The starting design is a 66-residue minibinder that rests its first and third helices against a eukaryotic acylphosphatase.

Target sequence: MSQSSPQLTQLQFEVHGRVQGVFFRAHTVSHAQKLGLVGWCANTARRTVVGEVQGPEDKVEEMKYWLGHVGSPASSITRLDVAKVGPIEALGFGEMSRRPNVP

Starting binder sequence: MSRLERIIEQTYELAKDDMDNPEERRLFETYFENPGSASFTPSERRRLRRLIRQYFRLFLAYLAAQ

This is the structural model for those sequences.
């Protein structure tokens, strides 16, 4: 049985804490881009940041750590909620971007 | 475009997107889109100075992280 290609993974998340008004989305996009990930992030009416990242499993795990423990310099993360995580067959986005606020 | 103009433009675009308060965004947009010509109340000037200082510091931290 031959080796398969690297596993693509998706992570859908919500970050709680002081994460709005501190350039969190800008840093999220920049960090995801450095890891070669695609997806999106947005502010919510709940004062959280939600989004999705997709790419190689190991890079998604690195991003998950960053979202839960690092964030932007001015942020203060209290909780990372994982709404969905798992393998995908193909990337669903062409880039990593900030999106307009969501409910 | 000069280096300073690029920094101001990048700061403006990122800060504008980060602002949730529509009135603060309007003040910020008015200031940057109408240099030297916009008129502000003393209260608006104070708020605008705080916003500019806040977002310039956030932008410098963002650049340092790149």
């Amino acid at each position: 049985m031959s080796q398969s290609s690297p596993q693509l993974t998706q992570l859908q998340f919500e970050v709680h804490g002081r994460v709005q008004g501190v350039f969190f989305r800008a840093h999220t996009v920049s960090h995801a881009q450095k890891l070669g990930l695609v997806g999106w992030c947005a502010n919510t009416a709940r004062r959280t940041v939600v989004g999705e990242v997709q790419g190689p499993e190991d890079k998604v795990e690195e991003m998950k750590y960053w979202l839960g423990h690092v964030g932007s310099p001015a942020s203060s993360i209290t909780r990372l909620d994982v709404a969905k995580v798992g393998p995908i067959e193909a990337l669903g986005f062409g880039e990593m971007s900030r999106r307009p606020n969501v409910p | 475009m000069s280096r300073l103009e690029r920094i101001i433009e990048q700061t403006y675009e990122l800060a504008k997107d980060d602002m949730d308060n529509p009135e603060e965004r309007r003040l910020f947009e008015t200031y940057f889109e109408n240099p030297g010509s916009a008129s502000f109340t003393p209260s608006e000037r104070r708020r605008l100075r705080r916003l500019i200082r806040q977002y310039f510091r956030l932008f410098l931290a963002y650049l340092a992280a790149q």

Side chains from both helices gather around the target's Phe23. Nearby, binder aspartates pair with target arginines, while the binder's C-terminal end reaches the target's Ser30 and Lys34. All structures and binding outcomes here are computer predictions, not measurements. Each trial mutates the parent sequence, meaning the best design up to that point.

Q: Binder Ala15, in helix 1, lies against target Phe23. What does A15P do?

A: Predicted affinity decreases sharply, and the binder has no reliable placement. Proline lacks the backbone NH that a helix needs for hydrogen bonding, so it probably distorts this stretch of the interface.

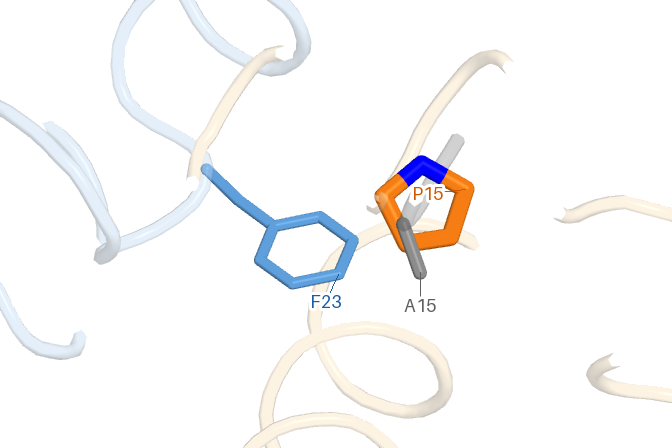
A15P beside target Phe23, with the old side chain gray, the new one orange and the target blue. Here and below, any dashes link polar atoms that lie close in one sampled model; the discussion ignores those that don't recur across predictions.

Q: Binder Asp18, in helix 1, touches target Gly21 and Phe23 and hydrogen bonds to the Phe23 backbone. How does D18T fare?

A: It is predicted to diminish binding greatly, and no dependable complex emerges. Threonine is neutral and branches close to the backbone, so it may be unable to reproduce the carboxylate's hydrogen bond.

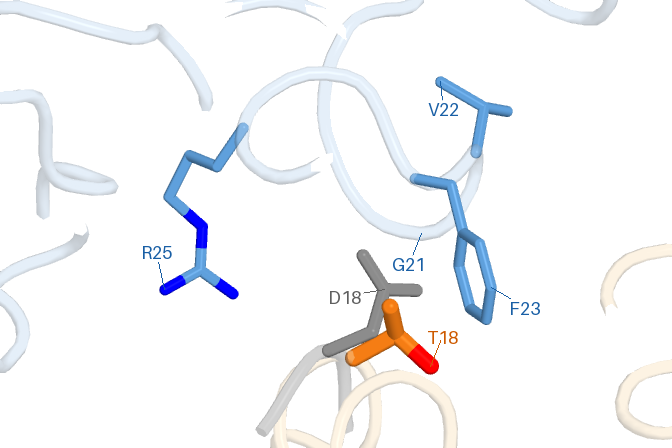
D18T laid onto the parent's pose, near target Gly21, Val22, Phe23 and Arg25.

Q: What if the same aspartate, with its bond to the target loop, is replaced through D18F?

A: Again there is a large decrease in predicted affinity, with the pose left uncertain. Phenylalanine cannot accept that hydrogen bond, and its ring may be too bulky for the site.

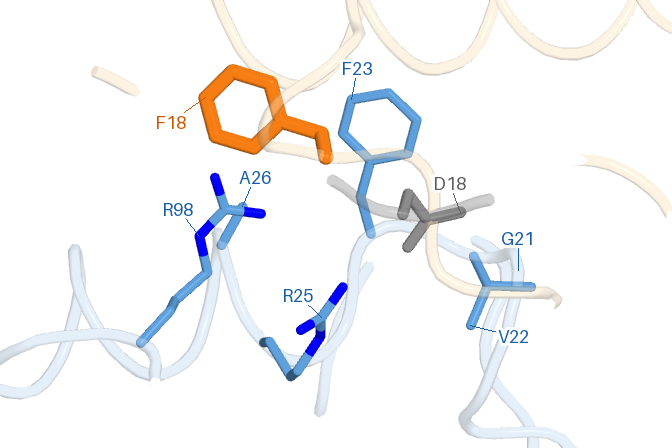
D18F among target Gly21, Val22, Phe23 and Arg25.

Q: Binder Asp18 and helix 3's Phe59 both contact target Phe23. What follows from D18N with F59Y?

A: Predicted binding falls steeply, and no trustworthy pose results. The two effects cannot be separated, though a need for aspartate's charge would fit all three replacements at position 18.

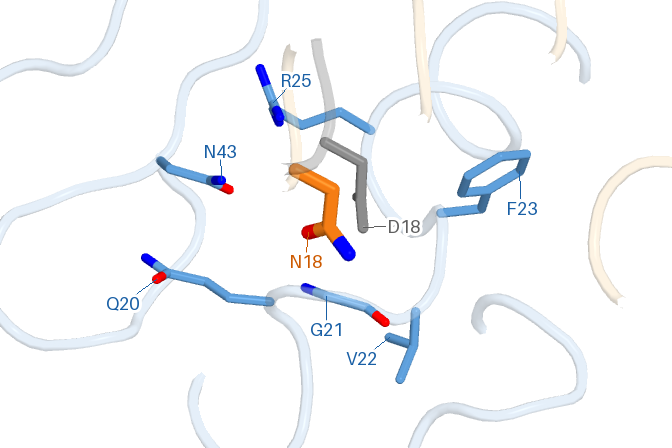
D18N overlaid on the parent's pose, by target Gly21, Val22, Phe23 and Arg25.

Q: Binder Leu58, in helix 3, nestles against target Val22 and Phe23. What is the effect of L58E?

A: Predicted affinity decreases greatly, and the binder finds no settled position. Burying a charge against two nonpolar side chains is likely to be costly.

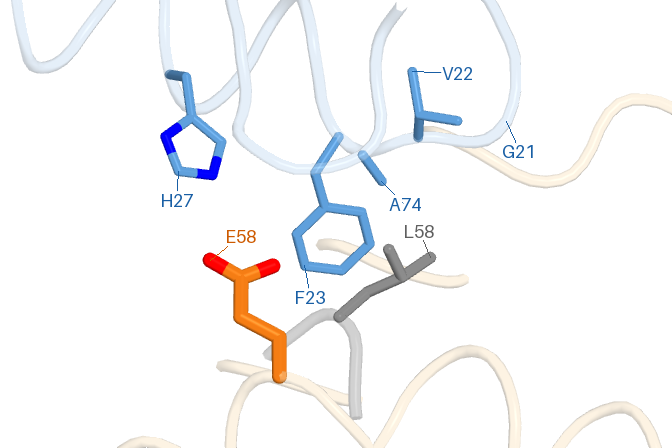
L58E superimposed on the parent's pose, near target Val22 and Phe23.

Q: Binder Asp17, in helix 1, forms salt bridges with target Arg25 and Arg98. What happens when D17E joins L58Q, at the contact with target Val22 and Phe23?

A: The pair is predicted to diminish binding severely, leaving no clear pose. A polar residue at position 58 may again be the trouble, but the longer acid at 17 could also contribute.

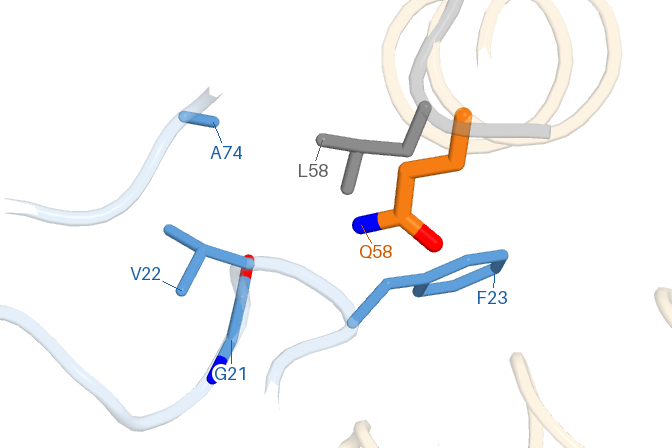
L58Q laid onto the parent's pose, beside target Val22 and Phe23.

Q: Binder Leu14 and Ala15 both meet target Phe23 from helix 1. How do L14P and A15E fare together?

A: Predicted affinity drops far below that of the parent sequence, with no reliable arrangement. Proline may bend the helix, and glutamate would bring charge up to the target's ring; either could be responsible.

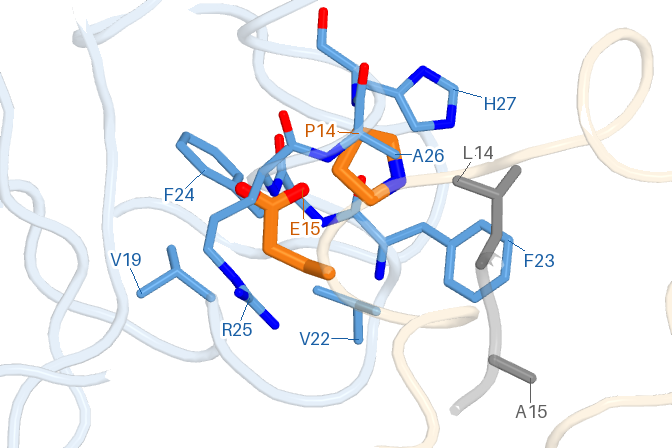
L14P and A15E overlaid on the parent's pose, around target Phe23 and its neighbors.

Q: What does L14F alone do to that leucine's contact with target Phe23?

A: A large loss of predicted affinity follows, and the new contacts cannot be assigned. Both residues are hydrophobic, which suggests that size or shape matters here.

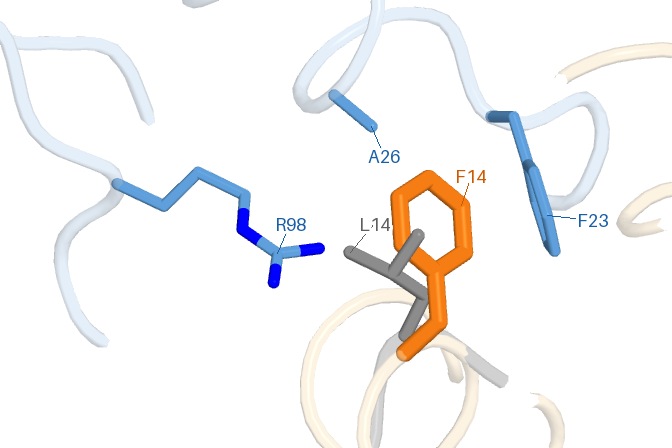
L14F with target Phe23, Ala26 and Arg98.

Q: The binder's terminal Gln66 hydrogen bonds to target Ser30 and, through its backbone, to Lys34. What comes of Q66L?

A: It is predicted to diminish binding markedly, and no convincing pose is found. Leucine keeps the backbone groups but has no polar side chain, so losing the Ser30 bond is a plausible cause.

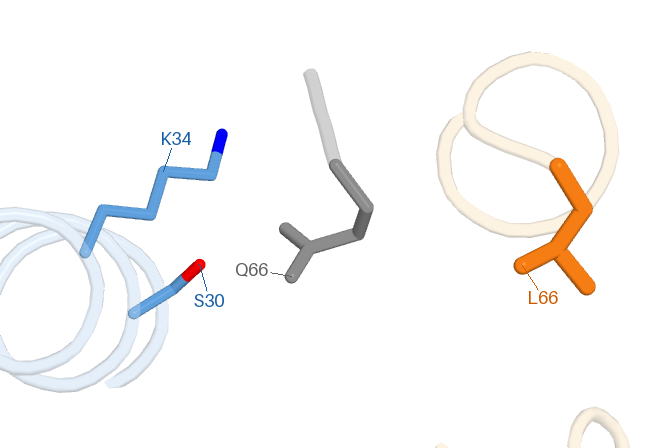
Q66L placed on the parent's pose, next to target Ser30 and Lys34.

Q: Binder Tyr62, in helix 3, lies across target Phe23, Ala26 and His27. What does Y62F do?

A: Predicted affinity increases, and Y62F enters the parent sequence. Phe62 keeps those contacts and also reaches target Ser30. The ring may settle more comfortably against the target helix without a hydroxyl that needs water or a bonding partner.

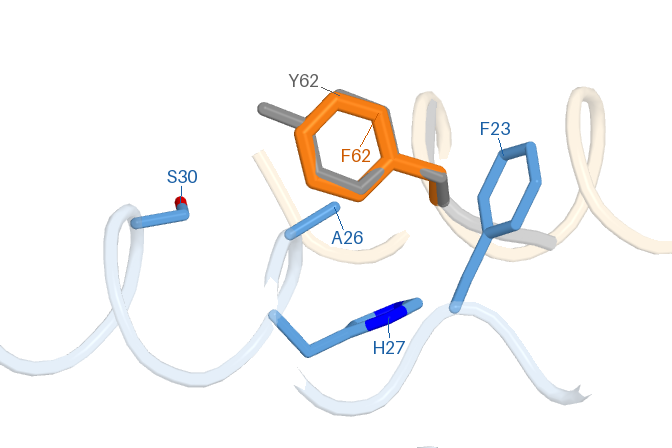
Y62F against target Phe23, Ala26, His27 and Ser30.

Q: Binder Leu58 sits against target Val22 and Phe23, while binder Phe59 now only grazes Phe23. What is the result of L58P with F59I?

A: Predicted affinity decreases steeply, without a dependable pose. Proline probably disrupts helix 3 while removing leucine's packing, although the share due to F59I is unknown.

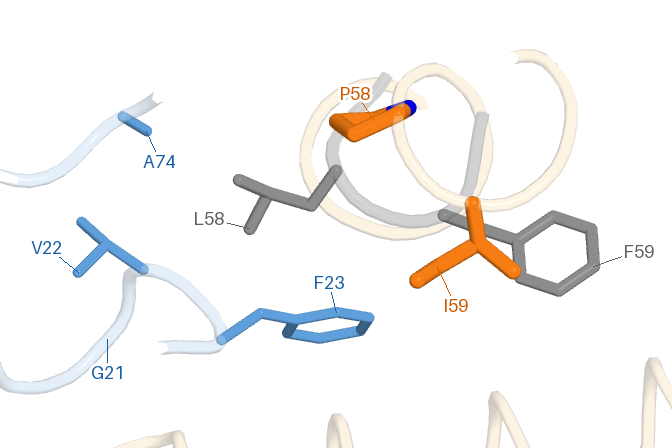
L58P and F59I laid onto the parent's pose, near target Val22 and Phe23.

Q: Binder Phe62 covers target Phe23, Ala26, His27 and Ser30. How does F62S compare?

A: Modelled binding is far weaker, and the binder's position becomes uncertain. Serine is presumably too small and polar to stand in for the ring.

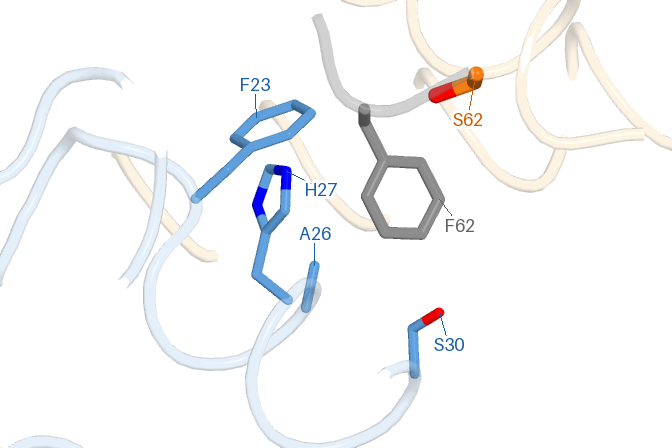
F62S overlaid on the parent's pose, with target Phe23, Ala26, His27 and Ser30.

Q: In binder helix 3, Tyr55 presses on target Phe23 and Phe59 brushes it. What do Y55I and F59E do together?

A: They are predicted to diminish binding greatly, and no well-defined complex forms. Removing two rings and adding a charge likely spoils the nonpolar surroundings of Phe23, but neither mutation is tested alone.

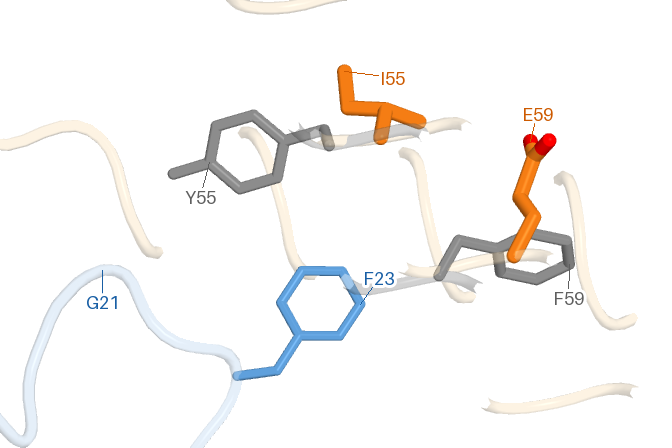
Y55I and F59E superimposed on the parent's pose, by target Gly21 and Phe23.

Q: Binder Gln54, in helix 3, makes only glancing contact with target Gly21. What happens with Q54Y?

A: The mutation is predicted to boost binding and joins Y62F in the parent sequence. Tyr54 hydrogen bonds to the backbone of target Gly21, while binder Phe62 loses contact with target Phe23. The longer, stiffer side chain may hold its polar tip where the loop can use it.

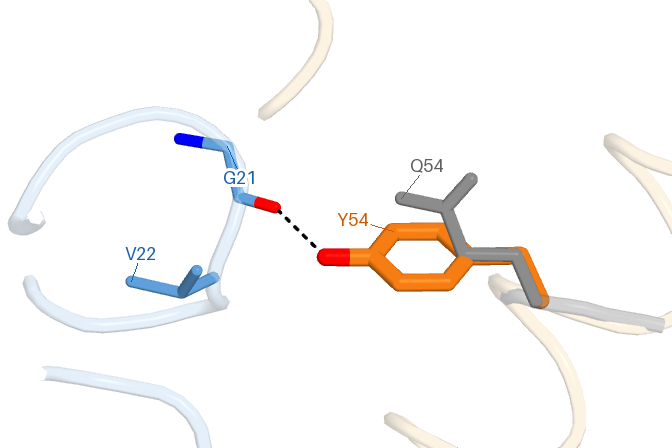
Q54Y beside target Gly21 and Val22.

Q: Binder Ser2, in the N-terminal loop, has no lasting contact with the target. What does S2T change?

A: Predicted affinity is essentially unchanged, so the parent sequence stays. Thr2 is also clear of the target. Binder Phe62 regains its contact with target Phe23, to no evident benefit.

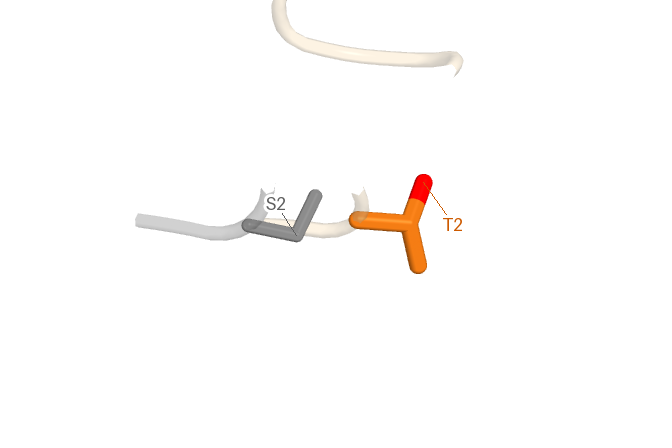
S2T, with no target residue near enough to draw.

Q: Binder Asn21 lies in a loop and has no consistent target partner. How does N21D fare?

A: Predicted binding holds about level, and the mutation is not kept. Asp21 finds no partner either, which probably explains why the added charge matters little.

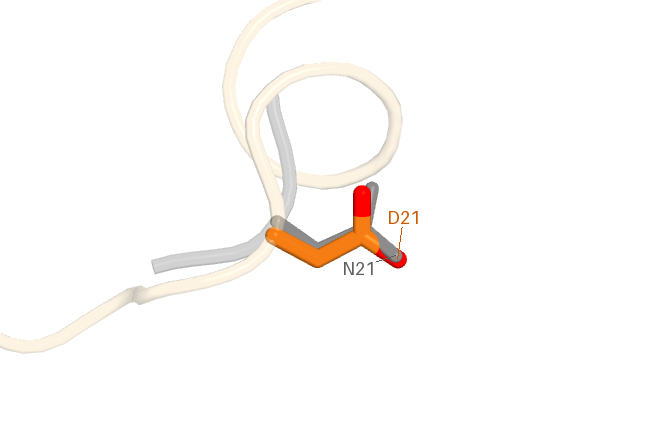
N21D, with no target residue within drawing range.

Q: In the parent sequence, binder Phe62 touches target Ala26, His27 and Ser30. What is the effect of F62Q?

A: Predicted affinity decreases sharply. Gln62 instead meets target Phe23, Pro73 and Ala74, and the polar network shifts. Binder Asp17 loses its salt bridge and backbone hydrogen bond to target Arg25, and binder Asp18 loses a bond to the backbone of target Val22. New links, from binder Asp17 to target Arg98 and from binder Asp18 and Asp20 to target Arg25, apparently do not compensate. The ring may help keep the whole binder aligned.

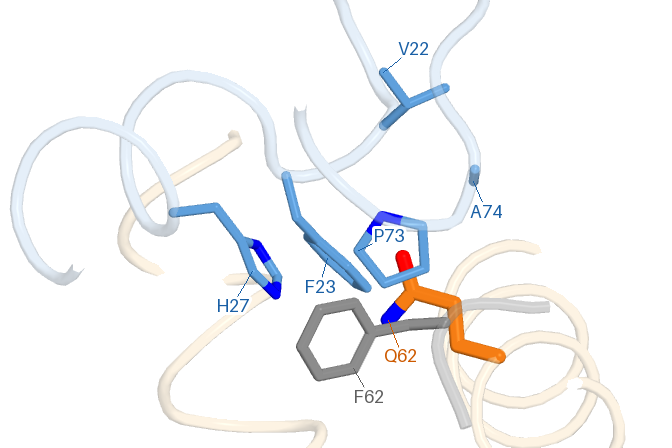
F62Q with the old binder laid onto the new pose, near target Phe23, His27, Pro73 and Ala74.

Q: Binder Leu14 contacts target Phe23, and binder Phe62 faces target Ala26, His27 and Ser30. What follows from L14I with F62W?

A: The combination is predicted to diminish binding and is dropped. Ile14 adds a contact with target Ala26, Trp62 trades target Ser30 for Phe23, and binder Ala15 regains contact with Phe23. These gains do not explain the decline, and neither mutation can be singled out.

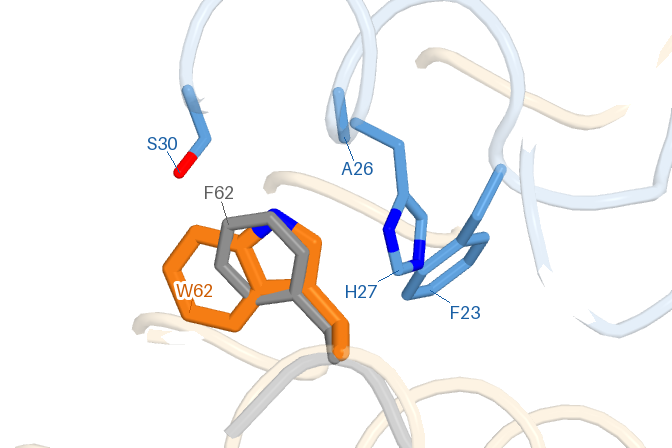
F62W with target Phe23, Ala26, His27 and Ser30.

Q: Binder Glu9, in helix 1, has no persistent target contact, while the binder's loop residue Asp20 forms a salt bridge with target Arg47. What do E9A and D20P do?

A: Predicted affinity increases, and both mutations are carried forward. Ala9 stays off the interface, and Pro20 gives up the salt bridge, only skimming target Gln20 and Gly21. Elsewhere, binder Tyr54 gains a hydrogen bond to target Arg18, and binder Phe62 again touches target Phe23. Proline may stiffen the loop and alanine may stabilize the helix, but their contributions are not separated.

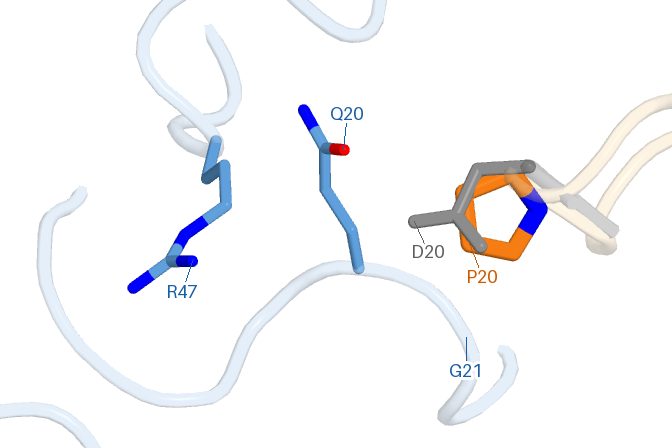
D20P near target Gln20, Gly21 and Arg47.

The best design overall carries E9A, D20P, Q54Y and Y62F. Its interface is confidently modelled, and its predicted binding is far better than that of the starting design.

Final binder sequence: MSRLERIIAQTYELAKDDMPNPEERRLFETYFENPGSASFTPSERRRLRRLIRYYFRLFLAFLAAQ

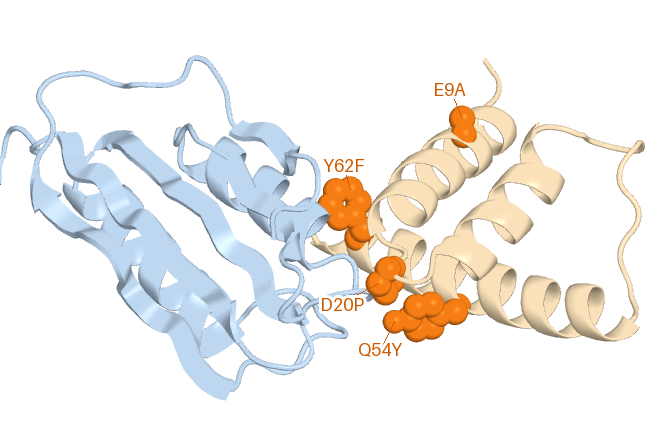
The whole final complex, with the target pale blue, the binder pale orange and side chains that differ from the start as orange spheres.

The predictions favor a binder that surrounds target Phe23 with well-fitted hydrophobic side chains: leucines at 14 and 58, and aromatic rings at 55, 59 and 62, though 55 and 59 are tested only in paired mutations. At 62, phenylalanine does best among the residues tried, extending the packing to target Ala26, His27 and Ser30.

Around this core, they favor precisely placed polar groups: binder Asp18 against the backbone of target Val22 and Phe23, binder Tyr54 reaching target Gly21 and Arg18, and binder Gln66 bonding to target Ser30 and Lys34. Binder Asp17 retains its salt bridges to target Arg25 and Arg98, whereas the bridge to target Arg47 appears dispensable.

The predictions disfavor charged or strongly polar replacements in the core, phenylalanine at 14, and the loss of Asp18 or Gln66. They also disfavor every variant with proline in a contact helix, although proline is accommodated in the loop at binder position 20.